# Refining an antibody against CowN

The surface this antibody Fv covers is a patch of helices and adjoining loops on CowN, the N₂-fixation sustaining protein of Vibrio. All structures and binding outcomes here are computed predictions, not laboratory measurements.

Target: MTMQTTIVRTQSQYSPISDEVKTEEMLDRVLGLIDNFKQDNKFWQHFKQKAIAMKNGQGPKTDAQFLLHSNVYYLRELFEDCEDEEGLNILEELERDCF

Starting antibody: VH: EVQLVESGGNLVQPGGSLRLSCEVSGFTISDSLLSWVRQAPGQGLEWLSIILSKKLMRYAESVKDRFTISRPDSKNTLYLQMNSLRAEDTGTYFCARLMSYVYRGMDVWGQGTTVTVSS VL: DIQMTQSPSSLSASVGDRVTITCQASQDIIDDLNWYQQKPGKAPKLLIYGADNLETGVSSKFSGSGSGTHFTLTISSLQPEDIATYYCQQEPLSLYSFGGGTKVEIK

Structure prediction before any mutation:
């Protein structure tokens, strides 16, 4: 996975860093909810393991958008269960713009 | 009731193009992870491509500049556009559905369509 | 790409034998490994997903184990209907690769 660190406003017509930043923010938000509310949930612990391995460069590199998009129905359920309205709004924005 | 049916396999010359189709039934195509896998005669399985959405698709390095996976909104069909075909692209092409889960096993397969690239 | 190495490439065993097939990943894939059975002229069939989860409708004589880089598929009692080629497959979310296959025959 390659990050572009050049000045965003001069590099593209749309801000790819904005989409990448939102994707990373969503991943971090989900990891926080898992840690607080899903410690004993096998599905979410497996999701966490994949996310951490990706962040640390361990195991196969995967696209954070793929990890999030492929689990959209579970993510929506998580945000609803945890009453995370901001998380739901961010997820809808990602579905519209990136998925 | 879940079914995948491939079609469009044919004999083509090297350098030619071919479009494969995978018609789906029994599930909503737009909510599904779908993939193409091929098998050369007498050989093993080779993953080619996966699509999640119009913006999220991936390709094996061996085909990424030549093959395009697509899933138009208006059809229940997955496509594989194959360009610049070579003899080594000869084989049976399967479409497969991946599980909607954190694990991504290919739980439903079509029966395959055969492509032969020969002079 | 992650390289998947299966061994053995072929084996021959007697009816009733316990059969073990192994798969090595070139890097840590946690438990993102699937096992498939393919009989001649047929599409592959998913047996095991996530290293050790039995797919619905698959006989319990099949079992999977392992994590990290070393994985095994076990057939507890080989029968004639188990003659097939078996493939492991790693499945990180967006990139996939298959092992070379293990052809299983009855002696």
């Amino acid at each position: 996975m390659t990050m572009q660190t050049t000045i965003v406003r001069t590099q593209s017509q749309y801000s790819p860093i904005s989409d990448e930043v939102k994707t990373e923010e969503m991943l971090d938000r989900v990891l926080g909810l898992i840690d607080n509310f899903k410690q004993d949930n096998k599905f979410w612990q497996h999701f966490k393991q994949k996310a951490i391995a990706m962040k640390n460069g361990q195991g196969p590199k995967t696209d954070a958008q793929f990890l999030l998009h492929s689990n959209v129905y579970y993510l929506r359920e998580l945000f609803e269960d945890c009453e995370d309205e901001e998380g739901l709004n961010i997820l809808e924005e990602l579905e519209r713009d990136c998925f | 009731e879940v079914q995948l049916v491939e079609s469009g396999g044919n004999l083509v010359q090297p350098g030619g193009s071919l479009r494969l189709s995978c018609e789906v039934s029994g599930f909503t195509i737009s909510d599904s992870l779908l993939s193409w896998v091929r098998q050369a005669p007498g050989q093993g399985l080779e993953w080619l491509s996966i699509i999640l959405s119009k913006k999220l698709m991936r390709y094996a390095e061996s085909v990424k500049d030549r093959f395009t996976i697509s899933r138009p909104d208006s059809k229940n069909t997955l496509y594989l556009q194959m360009n610049s075909l070579r003899a080594e692209d000869t084989g049976t092409y399967f479409c497969a559905r991946l599980m909607s889960y954190v694990y991504r096993g290919m739980d439903v397969w079509g029966q395959g369509t055969t492509v032969t690239v020969s002079s | 790409d992650i390289q998947m190495t299966q061994s053995p490439s072929s084996l021959s065993a007697s009816v009733g034998d316990r059969v073990t097939i192994t798969c090595q990943a070139s890097q840590d894939i946690i438990d993102d490994l699937n096992w498939y059975q393919q009989k001649p002229g047929k599409a592959p069939k998913l047996l095991i997903y996530g290293a050790d989860n039995l797919e619905t409708g698959v006989s319990s004589k099949f079992s999977g184990s392992g994590s990290g880089t070393h994985f095994t598929l076990t057939i507890s009692s080989l029968q004639p209907e188990d003659i097939a080629t078996y493939y492991c497959q790693q499945e990180p979310l967006s990139l996939y690769s298959f092992g070379g296959g293990t052809k299983v025959e009855i002696k």

The prefixes H: and L: mark the antibody's heavy and light chains, each numbered sequentially. Unprefixed residues belong to the target, so H46 is a CowN histidine. Each variant is built on the incumbent, the best design so far, and replaces it only if predicted to bind better. Because changes come in pairs, explanations are inferences.

## Variant 1

Swapping in H:M57→I/H:Y101→G is predicted to make the antibody a stronger binder. The starting design has no reliable placement on CowN. Now the backbone of H:G101 in CDR-H3 hydrogen-bonds to N71, while H:I57 in CDR-H2 only grazes F66. Shedding the tyrosine ring may let CDR-H3 approach the helix. This becomes the incumbent.

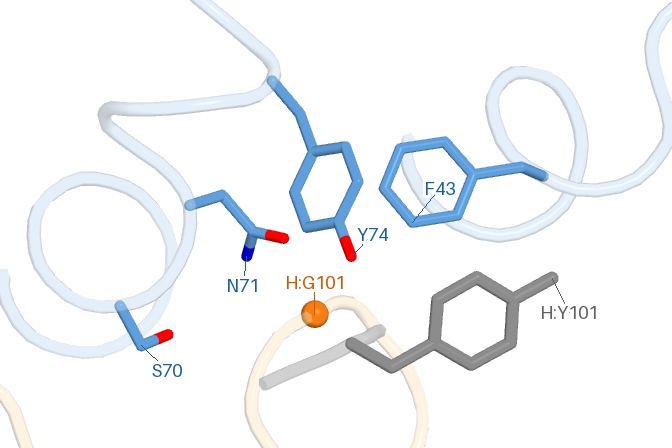
H:Y101→G near F43, S70, N71 and Y74, with the old side chain gray, the new residue orange and target residues blue. Here and below, any dashes link polar atoms that lie close in one sampled model; the text counts only contacts that most of the models share.

## Variant 2

With H:L52→N/L:S94→E, the antibody is expected to bind more loosely. In the incumbent, H:L52 rests against F66, H69 and S70, and L:S94 in CDR-L3 also meets F66. The variant has no reliable placement, so its contacts cannot be read. Polar and charged replacements may be poor partners for the F66 ring.

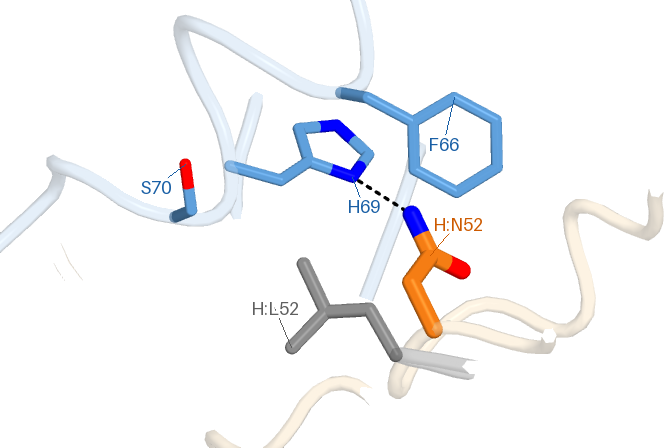
H:L52→N beside F66, H69 and S70.

## Variant 3

With H:L56→F/H:R58→K, the modelled complex seems about as tightly bound. In CDR-H2, the phenylalanine keeps the leucine's contact with F66 but trades Q65 and H69 for D63. The lysine loses the arginine's salt bridge to D63 and its packing against P60 and F66. A new hydrogen bond from H:Y103 to H46 may compensate. The incumbent stays.

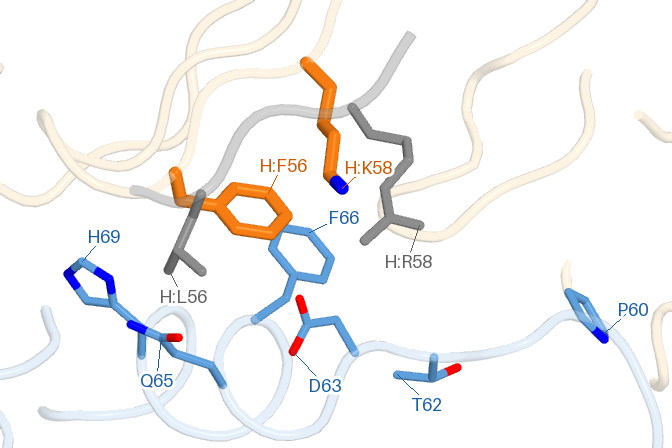
H:L56→F/H:R58→K with P60, T62, D63, Q65, F66 and H69.

## Variant 4

For L:P92→F/L:L93→T, the model predicts greatly improved binding. Where the CDR-L3 proline made no lasting contact, phenylalanine lies against A53 and Q58 and hydrogen-bonds to K50 through its backbone. The smaller threonine keeps G59 but gives up M54, Q58 and D63.

L:Q27 gains a hydrogen bond to Q58, L:I30 reaches H46, and L:E91 exchanges its salt bridge to K50 for a backbone hydrogen bond. The light chain appears better seated along this helix. Both changes carry forward.

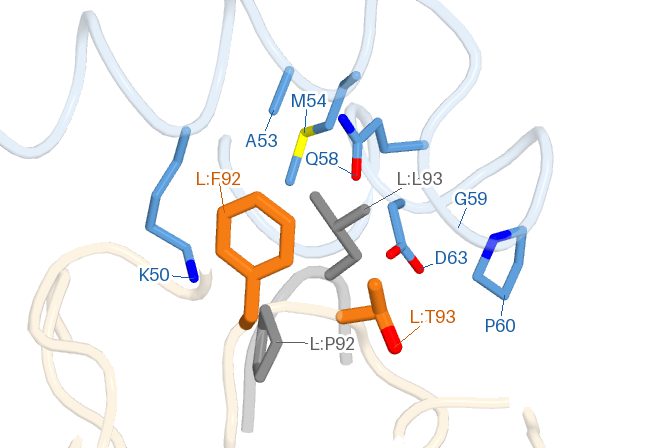
L:P92→F/L:L93→T with K50, A53, M54, Q58, G59, P60 and D63.

## Variant 5

H:L52→N/L:I30→V is expected to come out far behind the incumbent. The asparagine still meets F66 and bonds to S70, but loses H69. In CDR-L1, the shorter valine leaves H46 and only brushes Q49. The antibody shifts, and H:L33 loses F66. New polar contacts, including a salt bridge from H:K54 to E95, apparently cannot replace the lost packing.

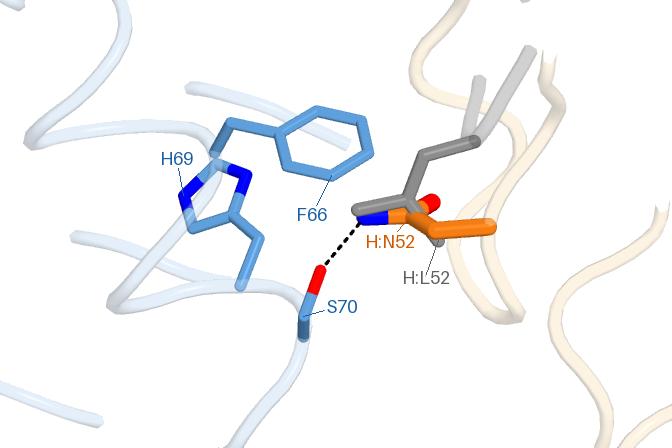
H:L52→N with F66, H69 and S70.

## Variant 6

Swapping in H:K55→R/H:V102→Q should give stronger predicted binding. The CDR-H2 arginine keeps the lysine's hydrogen bond to the D97 backbone, and its broader tip adds contact with C98 and F99. In CDR-H3, glutamine retains F43 and H46 but loses F47 and a backbone bond to N71. The H:G101 backbone switches from N71 to Y74, while H:R58 and H:R104 gain bonds to the backbones of T62 and S70, respectively. This is the new incumbent.

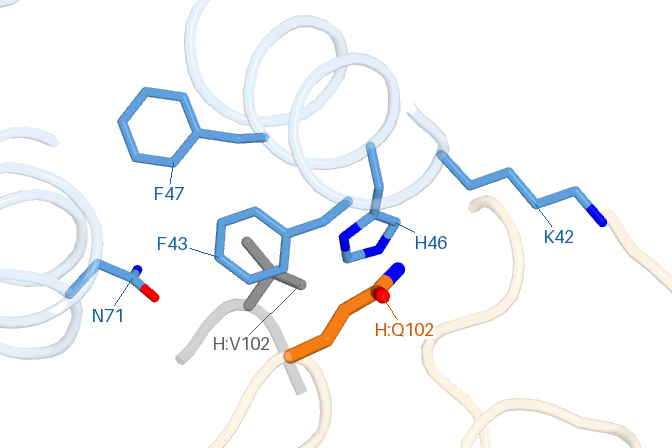
H:V102→Q near K42, F43, H46, F47 and N71.

## Variant 7

With H:R104→I/L:L95→I, the antibody is predicted to bind more loosely. Isoleucine cannot reproduce the CDR-H3 arginine's hydrogen bond to the S70 backbone, and it merely skims F66. Both residues at L:95 rest against P60, making the heavy-chain change the likelier cause.

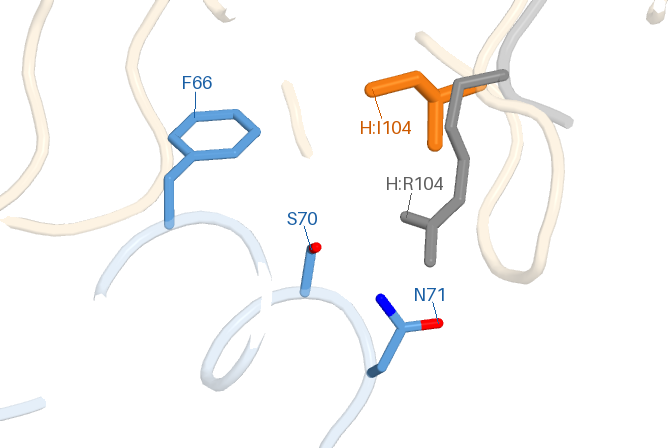
H:R104→I near F66, S70 and N71.

## Variant 8

With L:I30→P/L:S94→Q, the computed complex seems much more loosely bound. Proline preserves the contact with Q49. In the incumbent, L:S94 hydrogen-bonds to D63 through both backbone and side chain, whereas glutamine only presses against D63 and F66. The bonds from L:F92 to K50 and L:D31 to H46 also vanish, suggesting that the longer side chain or the rigid proline unsettles the light-chain loops.

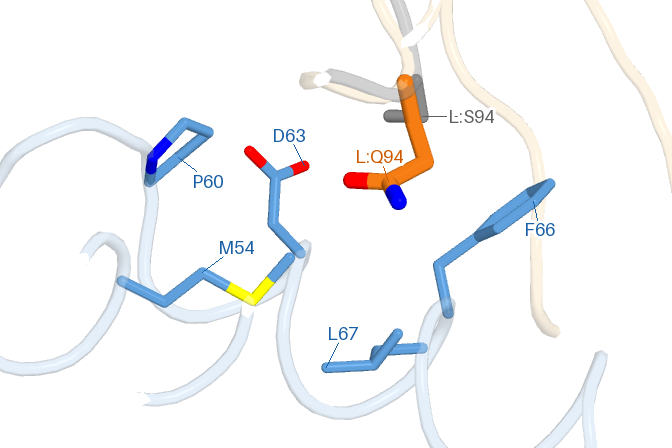
L:S94→Q with M54, P60, D63, F66 and L67.

## Variant 9

For L:S94→D/L:L95→I, the model predicts severely impaired binding. Aspartate replaces the serine's two hydrogen bonds with a negative charge close to D63, which probably repels it. This time L:I95 loses P60, and the backbone bond from L:F92 to K50 disappears too.

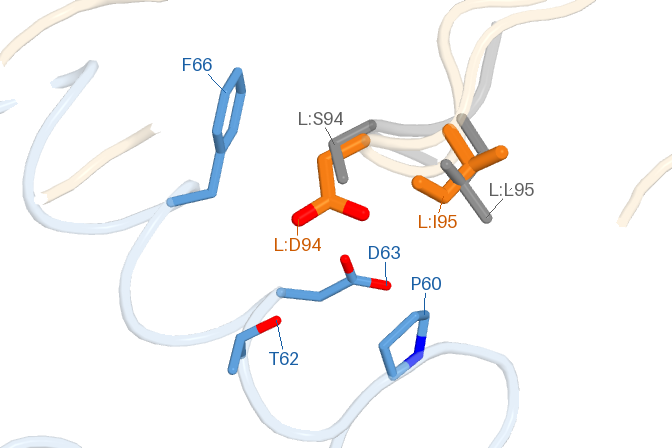
L:S94→D/L:L95→I with P60, T62, D63 and F66.

## Variant 10

H:S53→L/L:D32→E is predicted to fall behind the incumbent. In CDR-H2, leucine settles against H69, which serine hardly reached. In CDR-L1, glutamate keeps the aspartate's hydrogen bond to H46 and salt bridge to K50, and adds packing against both. Yet L:F92 loses its bond to K50 and L:T93 leaves G59, so the extra length may displace CDR-L3.

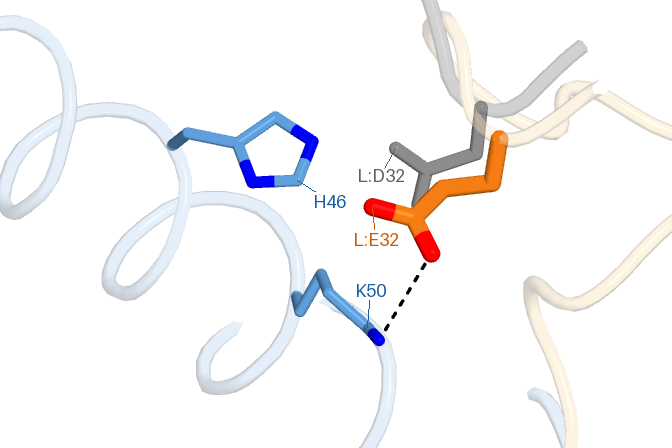
L:D32→E beside H46 and K50.

## Variant 11

Swapping in H:Y103→F/L:S94→P is expected to leave a much weaker binder. Without the tyrosine hydroxyl, the CDR-H3 ring extends its contacts from H46 to F43, K50 and L67. Proline, however, has neither a hydroxyl nor a backbone NH, and both bonds to D63 disappear. Their loss plausibly outweighs the added packing.

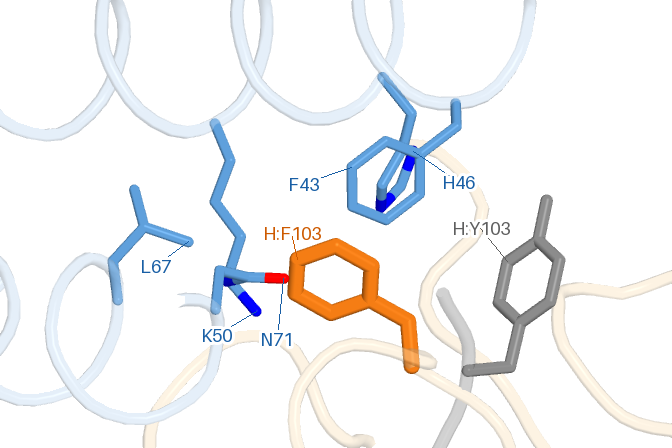
H:Y103→F among F43, H46, K50, L67 and N71.

## Variant 12

With L:D31→I/L:E91→D, the antibody is predicted to bind much as before. In CDR-L1, isoleucine replaces a hydrogen bond to H46 with packing against it. In CDR-L3, L:91 holds K50 through its backbone, which survives the shortening of the side chain. The incumbent stays.

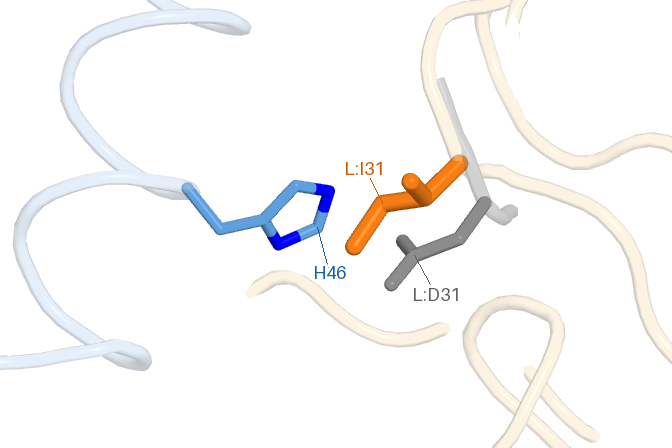
L:D31→I beside H46.

## Variant 13

With L:I30→T/L:D32→E, the modelled complex seems far more loosely bound. The smaller, polar threonine only grazes H46 and Q49, whereas isoleucine sat firmly against Q49. Glutamate again keeps its bonds to H46 and K50, but now both L:E91 and L:F92 lose their backbone bonds to K50. The longer acid may disturb the arrangement around that lysine.

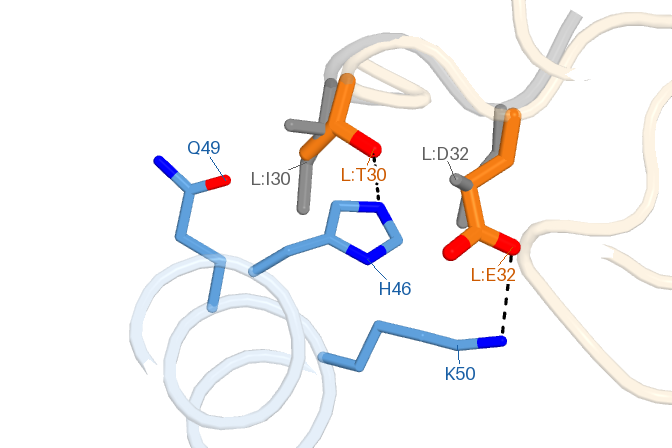
L:I30→T/L:D32→E with H46, Q49 and K50.

## Variant 14

For H:G101→S/L:Y96→R, the computed result is impaired binding. Serine touches Y74 but loses the glycine's backbone bond to it, and H:R104 lets go of S70. In CDR-L3, arginine finds no stable partner where tyrosine brushed F66, and L:F92 loses its bond to K50. Even a small side chain at H:101 may crowd the loop.

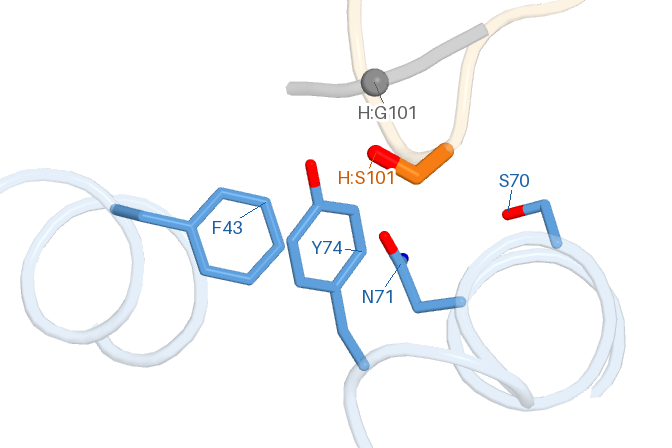
H:G101→S near F43, S70, N71 and Y74.

## Variant 15

H:R58→Q/H:S100→T is expected to come out ahead of the incumbent. Glutamine gives up the salt bridge to D63 and the bond to the T62 backbone, but still bonds to the T62 side chain and now lies against P60 and F66. In CDR-H3, threonine rests on S70, whereas serine only skimmed Y74. The H:G101 backbone trades Y74 for bonds to S70 and N71, and H:L52 regains F66. Closer packing seems to repay the lost salt bridge, and both changes are kept.

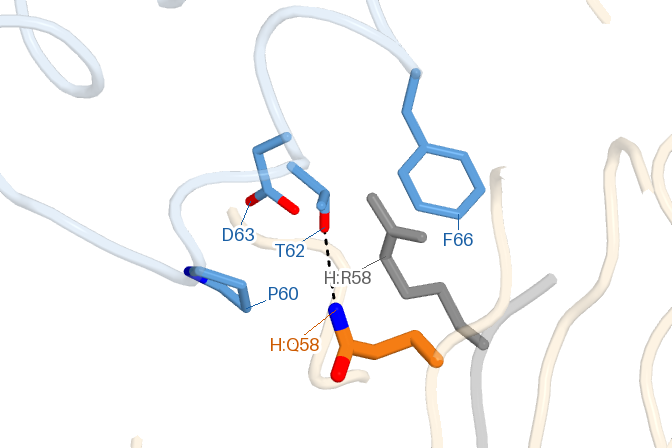
H:R58→Q with P60, T62, D63 and F66.

## The resulting design

Variant 15 is the best overall, with a confidently modelled interface and far better predicted binding than the start. It carries H:K55→R/H:M57→I/H:R58→Q/H:S100→T/H:Y101→G/H:V102→Q and L:P92→F/L:L93→T.

Final antibody: VH: EVQLVESGGNLVQPGGSLRLSCEVSGFTISDSLLSWVRQAPGQGLEWLSIILSKRLIQYAESVKDRFTISRPDSKNTLYLQMNSLRAEDTGTYFCARLMTGQYRGMDVWGQGTTVTVSS VL: DIQMTQSPSSLSASVGDRVTITCQASQDIIDDLNWYQQKPGKAPKLLIYGADNLETGVSSKFSGSGSGTHFTLTISSLQPEDIATYYCQQEFTSLYSFGGGTKVEIK

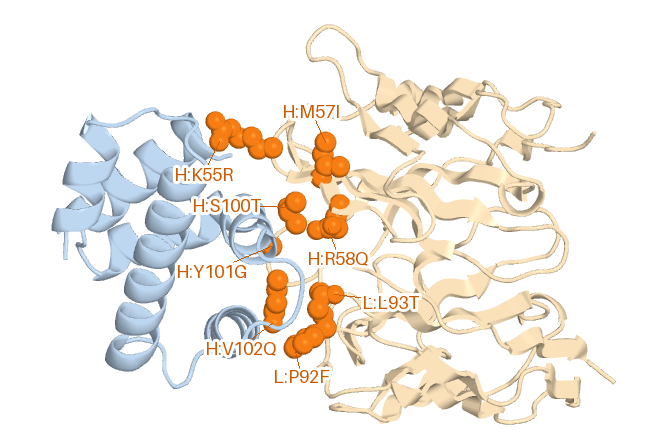
The final complex, with CowN pale blue, the antibody pale orange and side chains that differ from the start as orange spheres.

## What CowN wants from a binder

Around F66, the predictions favor nonpolar side chains: H:L33, H:I50, H:L52 and H:L56. Along S70 and N71, they favor threonine at H:100, glycine with an accessible backbone at H:101, and a hydrogen-bond donor at H:104. H:Q102 and H:Y103 lie against H46, neutral H:Q58 bonds to T62, and the long, positive H:R55 reaches D19 and the D97 backbone.

On the light chain, they favor a small hydroxyl side chain at L:94 for D63, a short acid at L:32 for H46 and K50, isoleucine at L:30, and phenylalanine beside threonine at L:92 and L:93. The backbones of L:91 and L:92 hold K50, while the side chains at L:31 and L:91 appear more forgiving.

They argue against replacing L:S94, especially with an acid next to D63, and against asparagine at H:52, glutamate at L:32 or a smaller residue at L:30, although none of these is tested alone. Extra contacts at one position seem a poor trade when they cost the hydrogen bonds to K50 or D63.